# Nanobody designs against an AlpA family transcriptional regulator

The target is an AlpA family transcriptional regulator from unclassified Caudoviricetes, possibly a single domain of it.

Target sequence: MNPAVQFREQYVTSGEIQRRVGISRSALTQAVQAGKFPAPMDLEERLHIWSRAEVEGNIAAWAKARNQNK

Starting nanobody, numbered sequentially along the chain: EVQLVESGGGLVQPGGSLRLSCAASGRTSDLFVVGWFRQAPGQEREFVALIILGLDRTDYSDSAKGRFTISRDNAKNTVYLQMNSLKPEDTGVYFCAAIDYDDPDKDYWGQGTQVTVSS

This is the structural model for those sequences.
């Protein structure tokens, strides 16, 4: 067990969302600004994180929608 | 790079208390998660507690809830684990570990401090 595994059990980073959905950083930023994806917690303007429980459904739905349009 | 040094371990009777310290040095402004982990002989390392420094959010294992408190002192770059109502099952080597903003998938570990709870 290590701190990275423990952290990711409860939180999601921008990088994970981008990878799971297959989108760019700018696409994620635009979706947040447009209210299409929940707003992050901003750690000192250096890292955006989300509660995994709060956004897991949004990630899965977005990834599914992108996969169906490919 | 970041260096972590634990201290405060020792021998204590059941029901006793100890406060562990995790002192961080180096590029400490890049740290955002610090946690405590423990390992008993012949067992896997297990999670005890963590704190997200920028949010002051904490999480505890089931065995730690209600007995242990993780806290920090940013002025001293130190994270503490206050351990109360100690039991023989709490015996093990306690490690602090951290991850930073630049690579949350990399971790930094201290050398560990021994905690022994024995009558």
């Amino acid at each position: 067990m290590n701190p990275a595994v423990q952290f990711r059990e409860q939180y999601v980073t921008s990088g994970e969302i981008q990878r799971r959905v297959g989108i760019s950083r700018s696409a994620l930023t635009q979706a947040v600004q447009a209210g299409k994806f929940p707003a992050p917690m901003d750690l000192e303007e250096r890292l955006h994180i989300w509660s995994r429980a709060e956004v897991e459904g949004n990630i899965a739905a977005w990834a599914k929608a992108r996969n169906q349009n490919k | 790079e970041v260096q972590l040094v634990e201290s405060g371990g020792g021998l204590v009777q059941p029901g006793g208390s100890l406060r562990l310290s995790c002192a961080a040095s180096g590029r400490t402004s890049d740290l955002f998660v610090v946690g405590w982990f423990r390992q008993a002989p012949g067992q896997e390392r297990e999670f005890v507690a963590l704190i997200i420094l920028g949010l002051d959010r904490t999480d505890y294992s089931d065995s730690a809830k209600g007995r242990f408190t993780i806290s920090r002192d940013n002025a001293k770059n130190t994270v503490y684990l206050q351990m109360n109502s100690l039991k023989p099952e709490d015996t093990g080597v306690y490690f602090c570990a951290a991850i930073d903003y630049d690579d949350p998938d990399k971790d930094y570990w201290g050398q560990g401090t021994q905690v022994t709870v024995s009558s």

All structures and binding outcomes here are computed predictions, with no affinity measurements behind them.

## 1. p.Leu50Phe

Leu50, in the binder's CDR2, rests against target Gln6. Changing it to phenylalanine is predicted to boost binding, and this design becomes the current lead. The ring keeps Gln6 and also reaches target Phe7, Gln10 and Tyr11. A broad aromatic side chain probably covers this face of the target's N-terminal region more fully than leucine can.

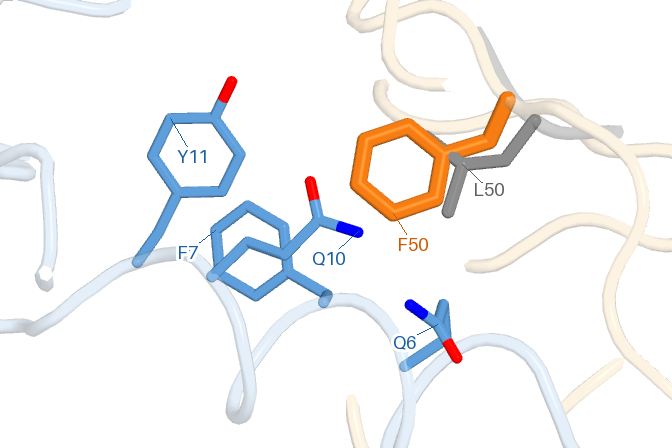
Close-up of p.Leu50Phe, with the old side chain gray, the new one orange, and target Gln6, Phe7, Gln10 and Tyr11 blue. In every panel, a dashed line is a polar contact in that particular model; some don't hold up in repeat predictions, and the text doesn't count them.

## 2. p.Phe50Val

Valine replaces the binder's Phe50, which spans target Gln6, Phe7, Gln10 and Tyr11. The design scores far below the current lead and is dropped. No reliable binding arrangement emerges. Valine, leucine and phenylalanine are all hydrophobic, so their ordering suggests that size and reach matter here.

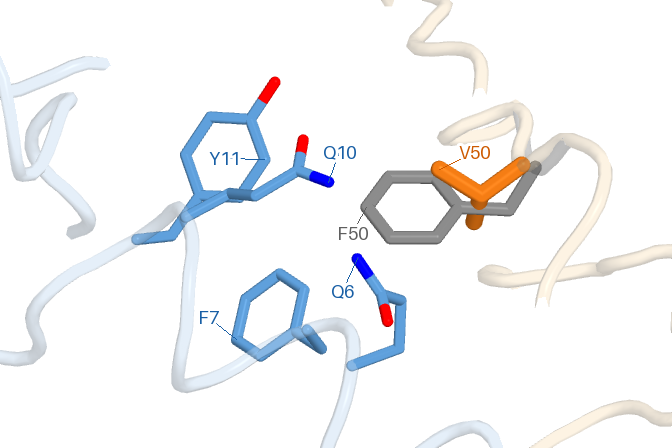
Close-up of p.Phe50Val, laid onto the earlier design's pose, with target Gln6, Phe7, Gln10 and Tyr11.

## 3. p.Phe32Glu

In CDR1, Phe32 lies against target Phe7, Leu43 and Leu47. Glutamate here brings a large predicted loss and is not kept. The binder cannot be placed with confidence, plausibly because a carboxylate would give up water on this nonpolar patch without gaining a polar partner.

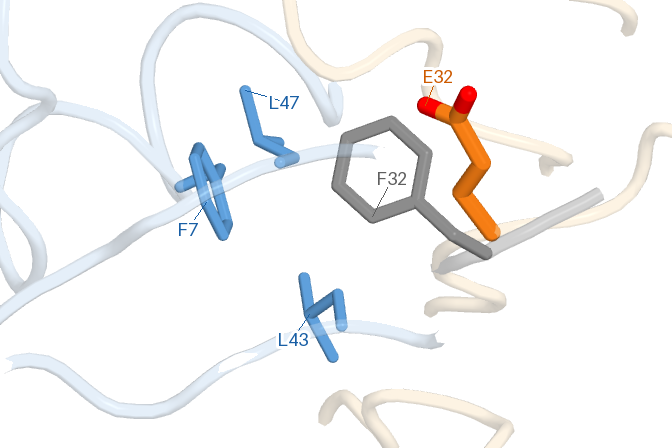
Close-up of p.Phe32Glu, laid onto the earlier design's pose, with target Phe7, Leu43 and Leu47.

## 4. p.Asp59Phe

Asp59 of CDR2 touches target Gln10 and Tyr11 and hydrogen-bonds to the tyrosine. Phenylalanine is predicted to diminish binding sharply, so the aspartate stays. The model finds no dependable pose. The ring cannot supply that hydrogen bond, and its bulk may also fit poorly.

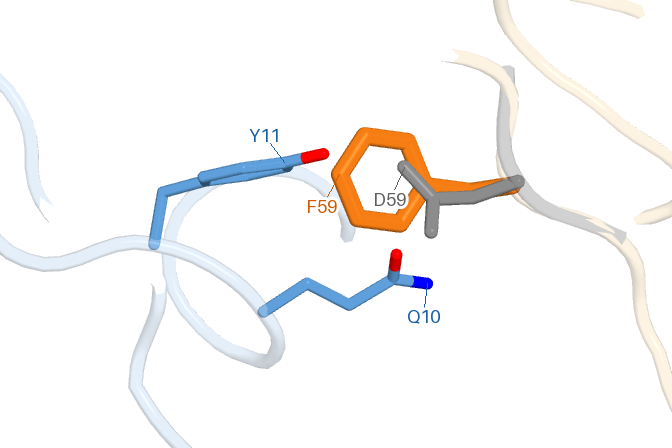
Close-up of p.Asp59Phe, laid onto the earlier design's pose, with target Gln10 and Tyr11.

## 5. p.Pro104Leu

Pro104, in CDR3, only grazes target Ala4 and Arg8. With leucine, the design scores above the current lead and takes its place. Leu104 settles against target Arg8 and Leu47. Its longer side chain likely reaches nonpolar surface that proline leaves uncovered, perhaps including the hydrocarbon stem of the arginine.

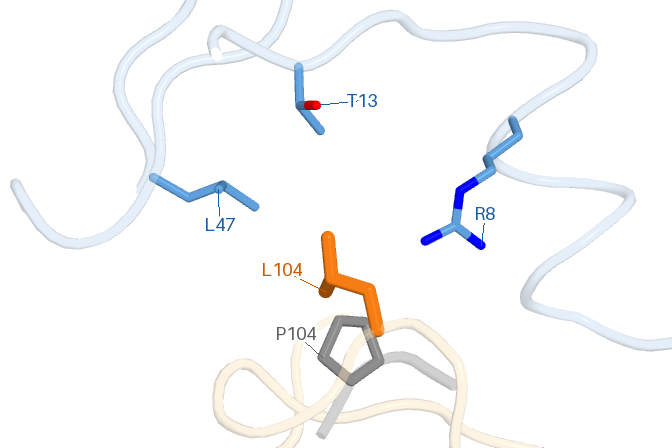
Close-up of p.Pro104Leu with target Arg8, Thr13 and Leu47.

## 6. p.Asp59Leu, p.Leu104Pro and p.Asp107Ile

These changes replace the binder's Asp59, which meets target Gln10 and hydrogen-bonds to Tyr11; Leu104, which lies on target Arg8 and Leu47; and CDR3 Asp107, which touches target Pro3. The combination is a large predicted loss and is discarded. Its pose is uncertain. It removes a hydrogen-bonding group and undoes the gain of design 5, but the share of each change cannot be separated.

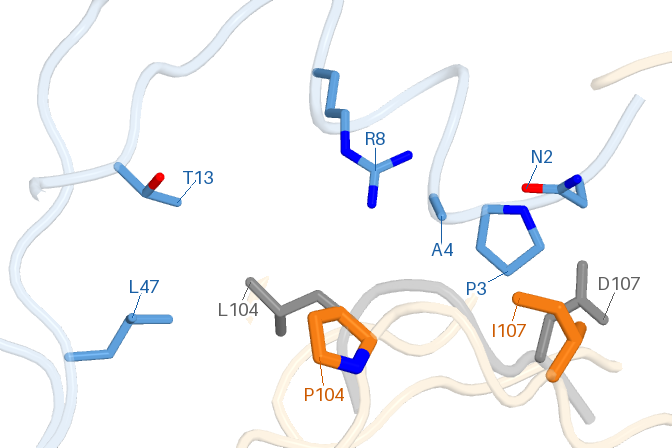
Close-up of p.Asp107Ile and p.Leu104Pro with target Asn2, Pro3, Ala4, Arg8, Thr13 and Leu47.

## 7. p.Gly54Gln

Gly54 in CDR2 sits just within reach of target Leu43 and Glu44. Glutamine leaves predicted binding about level, and the current lead stands. Gln54 only brushes Leu43, while the binder's Ile52 loses its contact with that residue. The added side chain seems to be accommodated without contributing much.

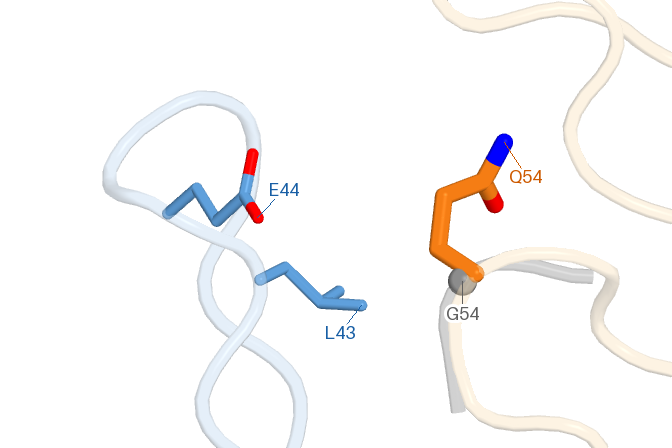
Close-up of p.Gly54Gln with target Leu43 and Glu44.

## 8. p.Phe32Leu, p.Gly54Gln and p.Tyr101Ile

The binder's Phe32 covers target Phe7, Leu43 and Leu47, and Gly54 skims target Leu43 and Glu44. Tyr101, in CDR3, lies against target Leu43, Arg46 and Leu47. Replacing them together yields a predicted gain, and all three changes enter the current lead.

Leu32 retains Phe7 and Leu47, and Ile101 retains Arg46 and Leu47. Both give up Leu43, as does the binder's Ile52, while Gln54 now rests on Leu43 and Glu44. The binder's Leu104 also reaches target Phe7. Smaller side chains may let the loops settle differently around the hydrophobic patch. The glutamine was neutral alone, but no single change can be credited.

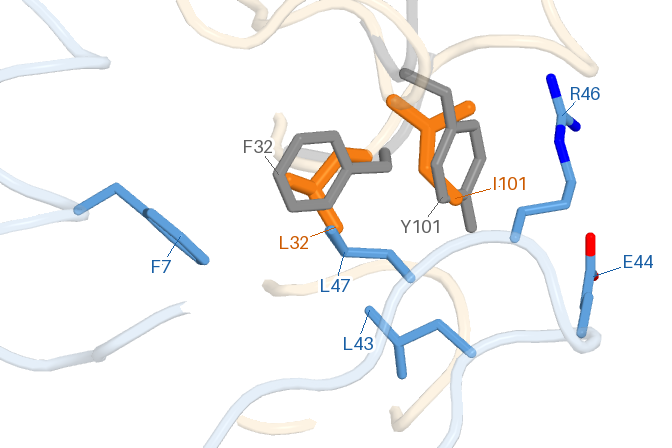
Close-up of p.Tyr101Ile and p.Phe32Leu with target Phe7, Leu43, Glu44, Arg46 and Leu47.

## 9. p.Ser29Ile

Ser29 of CDR1 makes only light contact with target Arg46. The isoleucine design scores far below the current lead and is set aside. Ile29 finds no stable partner. Nearby, the binder's Asp30 loses its salt bridge to Arg46, and Leu32 leaves target Phe7 and Leu47, although framework Phe37 gains target Gln6. A bulky, β-branched residue may reshape CDR1 and pull its neighbors away.

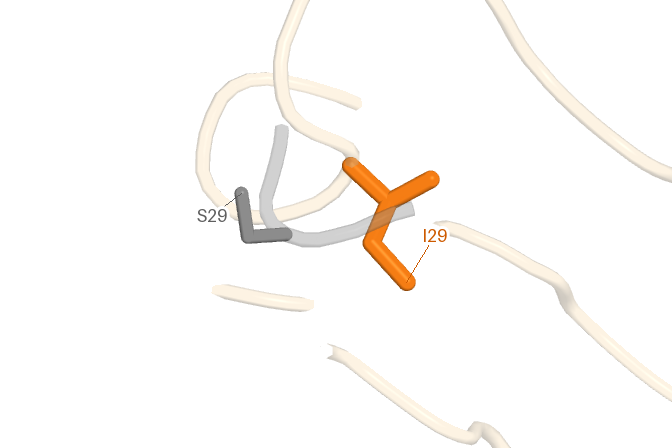
Close-up of p.Ser29Ile, with no target residue near enough to be drawn.

## 10. p.Leu104Ile

The binder's Leu104, now resting on target Phe7, becomes its isomer isoleucine. Predicted binding hardly moves, and leucine is retained. Ile104 touches target Ala4 and Arg8 as well as Phe7. The site appears to accept either shape, and touching more residues does not by itself bring a gain.

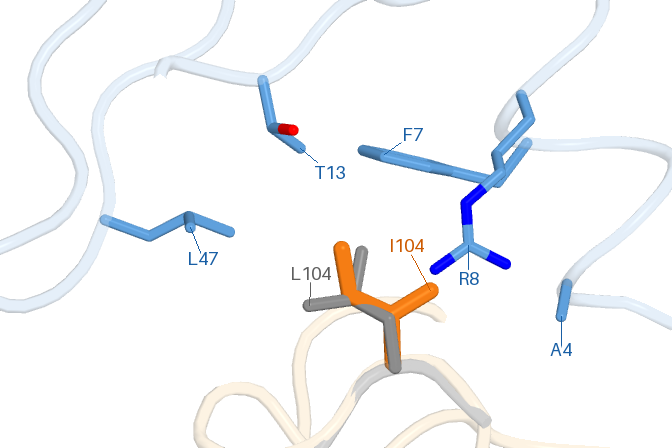
Close-up of p.Leu104Ile with target Ala4, Phe7, Arg8, Thr13 and Leu47.

## 11. p.Leu55Ile

Leu55 in CDR2 lies on Met41 and Leu43, along a target strand. Isoleucine is predicted to boost binding and is carried forward in the current lead. It keeps the same partners, while the binder's Ile52 regains Leu43. The shifted branch point may help both binder side chains fit against the strand.

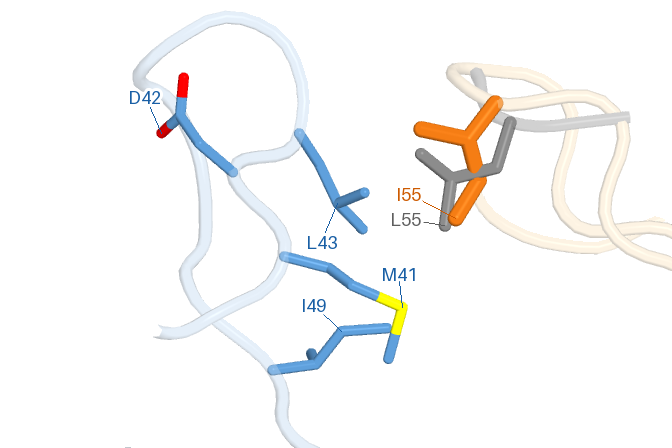
Close-up of p.Leu55Ile with target Met41, Asp42, Leu43 and Ile49.

## 12. p.Asp107Ser

The binder's Asp107 is in marginal contact with target Asn2 and Pro3. With serine, the design scores about even with the current lead and is not adopted. Ser107 sits against Pro3, but the binder's Ala97 loses Pro3, and its Phe37 and Trp109 lose Asn2. These shifts may cancel, and the negative charge seems dispensable.

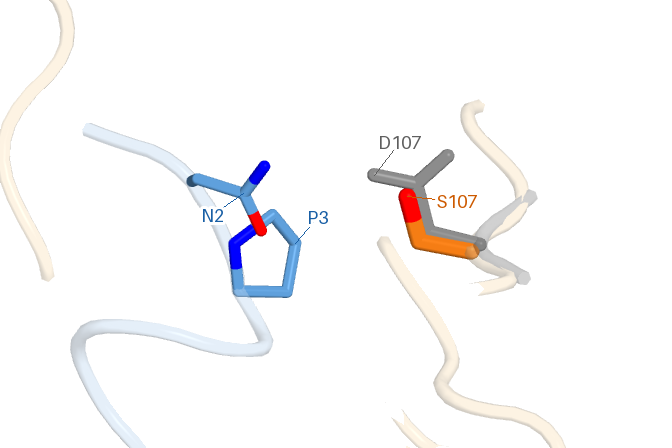
Close-up of p.Asp107Ser with target Asn2 and Pro3.

## 13. p.Ala98Pro

Ala98, at the base of CDR3, scarcely contacts target Pro3. Proline causes a steep predicted loss, so alanine remains. No trustworthy pose is found. Proline removes a backbone NH and restricts the chain, which could disturb the footing of the whole loop.

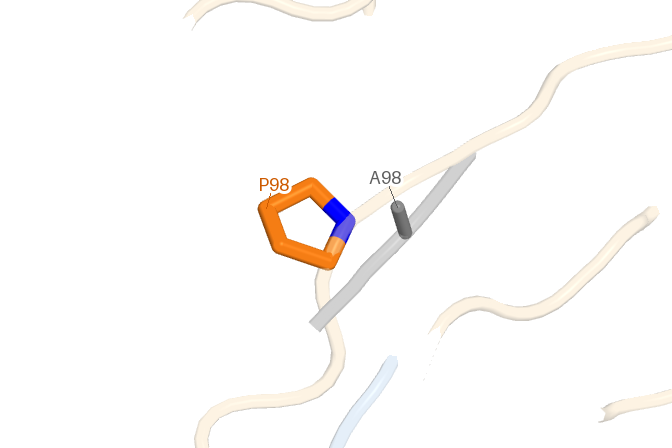
Close-up of p.Ala98Pro, with no target residue near enough to be drawn.

## 14. p.Ile99Val

Ile99 of CDR3 contacts target Pro3, Ala4 and Phe7. Shortening it to valine makes little difference to predicted binding, and the current lead is unchanged. Val99 holds Pro3 and Ala4 but loses Phe7, while the binder's Asp59 adds a hydrogen bond to target Gln10. Other binder residues still surround Phe7, which may make the trim tolerable.

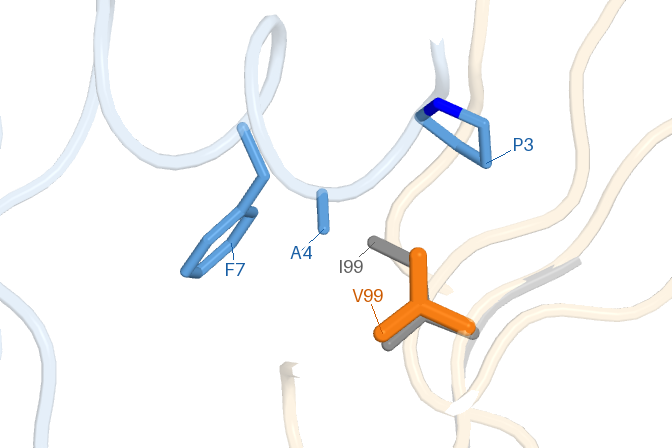
Close-up of p.Ile99Val with target Pro3, Ala4 and Phe7.

## 15. p.Val33Leu

Val33 in CDR1 touches target Phe7. Lengthening it to leucine gives a predicted gain, making this design the current lead. Phe7 remains its partner, so the contacts alone do not explain the result. The extra carbon may fill the space beside the ring more snugly.

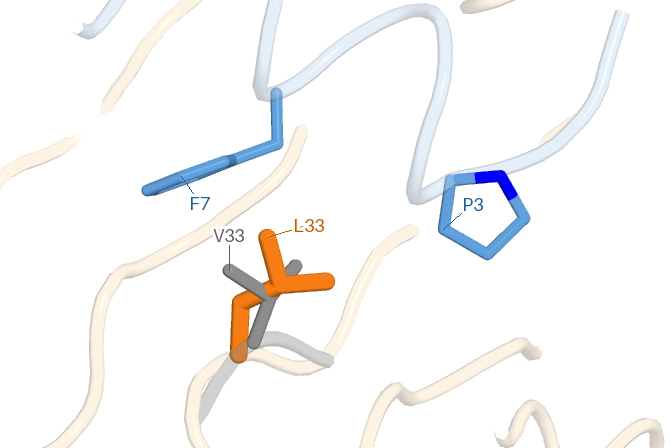
Close-up of p.Val33Leu with target Pro3 and Phe7.

## 16. p.Leu32Ile

Isoleucine replaces the binder's Leu32, which sits on target Phe7 and Leu47. The change is predicted to diminish binding greatly and is rejected. Ile32 leaves both partners for target Leu43. The binder's Ser29 loses its backbone hydrogen bond to target Arg46, Gln54 loses Leu43, and Leu104 moves from Phe7 to Leu47. New contacts from binder Ile101 to target Glu44 and binder Asp107 to target Pro3 do not compensate. Since leucine and phenylalanine both reach Phe7 and Leu47 from here, branching next to the backbone is a likely problem.

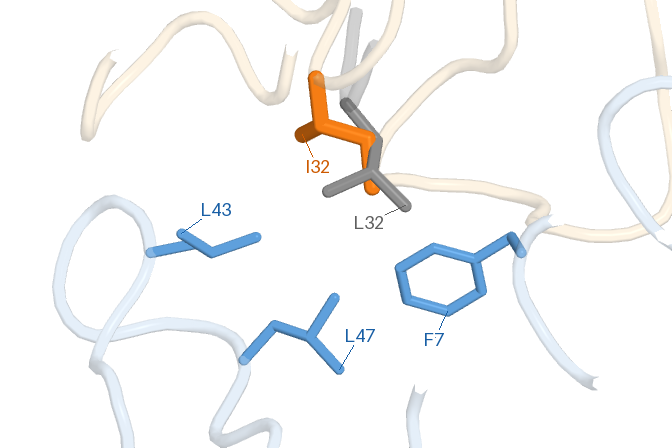
Close-up of p.Leu32Ile with target Phe7, Leu43 and Leu47.

## 17. p.Asp59Met, p.Ile101Glu and p.Leu104Arg

The binder's Asp59 touches target Gln10 and hydrogen-bonds to Tyr11, Ile101 meets target Arg46 and Leu47, and Leu104 meets target Phe7. With all three replaced, the design scores far below the current lead and goes no further. It has no well-defined pose. Glutamate might have paired with Arg46, but the set puts charges beside nonpolar surface, brings an arginine near target Arg8 and removes the aspartate. Any of these could contribute.

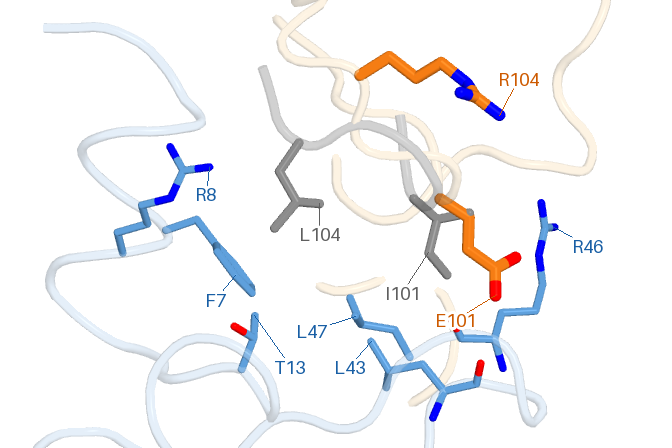
Close-up of p.Ile101Glu and p.Leu104Arg, laid onto the earlier design's pose, with target Phe7, Arg8, Thr13, Leu43, Arg46 and Leu47.

## 18. p.Leu32Phe, p.Leu33Val and p.Ile101Phe

The binder's Leu32, on target Phe7 and Leu47, and Leu33, on Phe7, revert to their starting residues. Ile101, on target Arg46 and Leu47, becomes phenylalanine. The result is a predicted loss, and the current lead holds.

Val33 keeps Phe7, Phe32 adds target Leu43, and Phe101 adds Leu43 and Glu44. Yet the binder's Ser29 and Asp30 lose their hydrogen bond and salt bridge to Arg46, and Ile52 loses Leu43. The rings may crowd this corner, though undoing the gain of design 15 could also account for the drop.

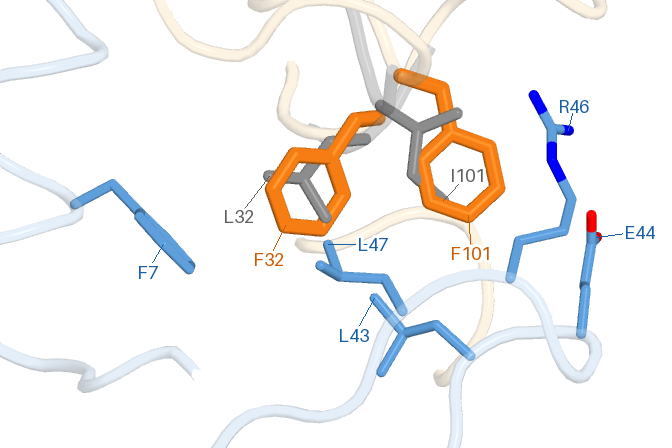
Close-up of p.Ile101Phe and p.Leu32Phe with target Phe7, Leu43, Glu44, Arg46 and Leu47.

## 19. p.Ala98Phe

The binder's Ala98, at the fringe of target Pro3, becomes phenylalanine. Predicted binding falls steeply, and the change is not kept. The ring still only grazes Pro3. Elsewhere, the binder's Phe50 and Leu104 lose target Phe7 and Asp59 loses packing against target Tyr11, while Leu104 gains target Leu47 and Asp107 gains Pro3. Together with the proline result, this suggests that alanine supports the binder's own shape.

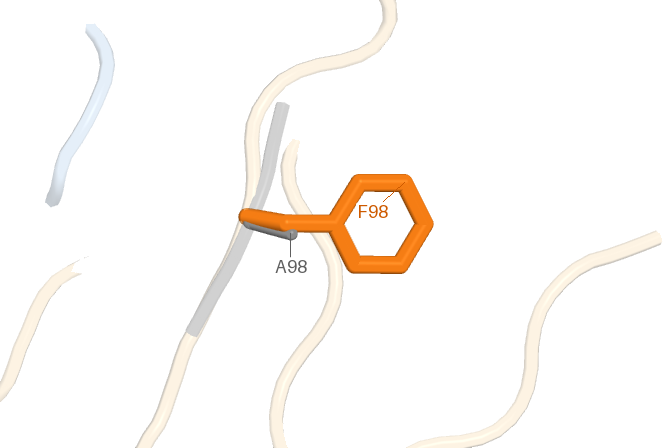
Close-up of p.Ala98Phe, with no target residue near enough to be drawn.

## The best design

Design 15 is the best overall, scoring far above the starting nanobody with a confidently predicted interface. It carries p.Phe32Leu, p.Val33Leu, p.Leu50Phe, p.Gly54Gln, p.Leu55Ile, p.Tyr101Ile and p.Pro104Leu.

Final sequence: EVQLVESGGGLVQPGGSLRLSCAASGRTSDLLLVGWFRQAPGQEREFVAFIILQIDRTDYSDSAKGRFTISRDNAKNTVYLQMNSLKPEDTGVYFCAAIDIDDLDKDYWGQGTQVTVSS

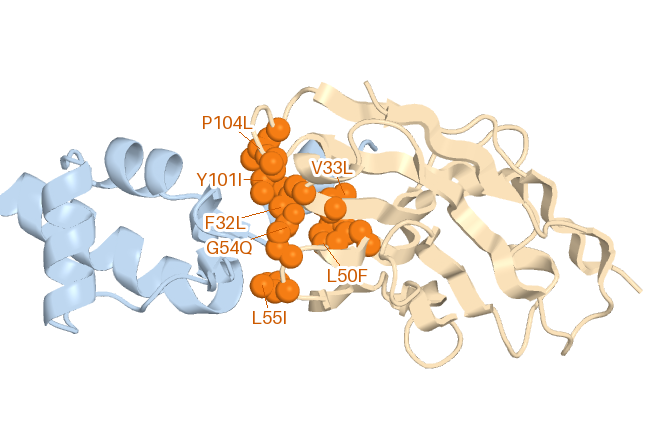
The whole final complex, with the target pale blue, the binder pale orange and side chains that differ from the start shown as orange spheres.

## What this target wants from a binder

The predictions favor closely fitted hydrophobic side chains around target Phe7 and the neighboring Met41, Leu43 and Leu47. On the binder, that means an aromatic ring at 50, leucine at 32 and 33, and isoleucine at 52 and 55. Position 104 accepts leucine or isoleucine, and 99 accepts isoleucine or valine. Ile101 and Gln54 are supported only as a set with Leu32. The binder's Phe37, Phe47, Ala97 and Trp109 cover the target's N-terminus, though none was varied.

Polar contacts complete the modelled interface. Target Arg46 takes a backbone hydrogen bond from binder Ser29 and salt bridges from Asp30 and Asp102, while target Arg8 pairs with binder Asp105. Target Tyr11 hydrogen-bonds to binder Arg57 and Asp59. Every design replacing Asp59 brings a large predicted loss, although only phenylalanine was tried alone.

The predictions argue against valine at binder position 50, glutamate or isoleucine at 32, isoleucine at 29, and proline or phenylalanine at 98. Light contact with the target does not make a position free to change, and isomers deserve separate tests: swapping leucine for isoleucine is a predicted gain at 55, neutral at 104 and a large loss at 32.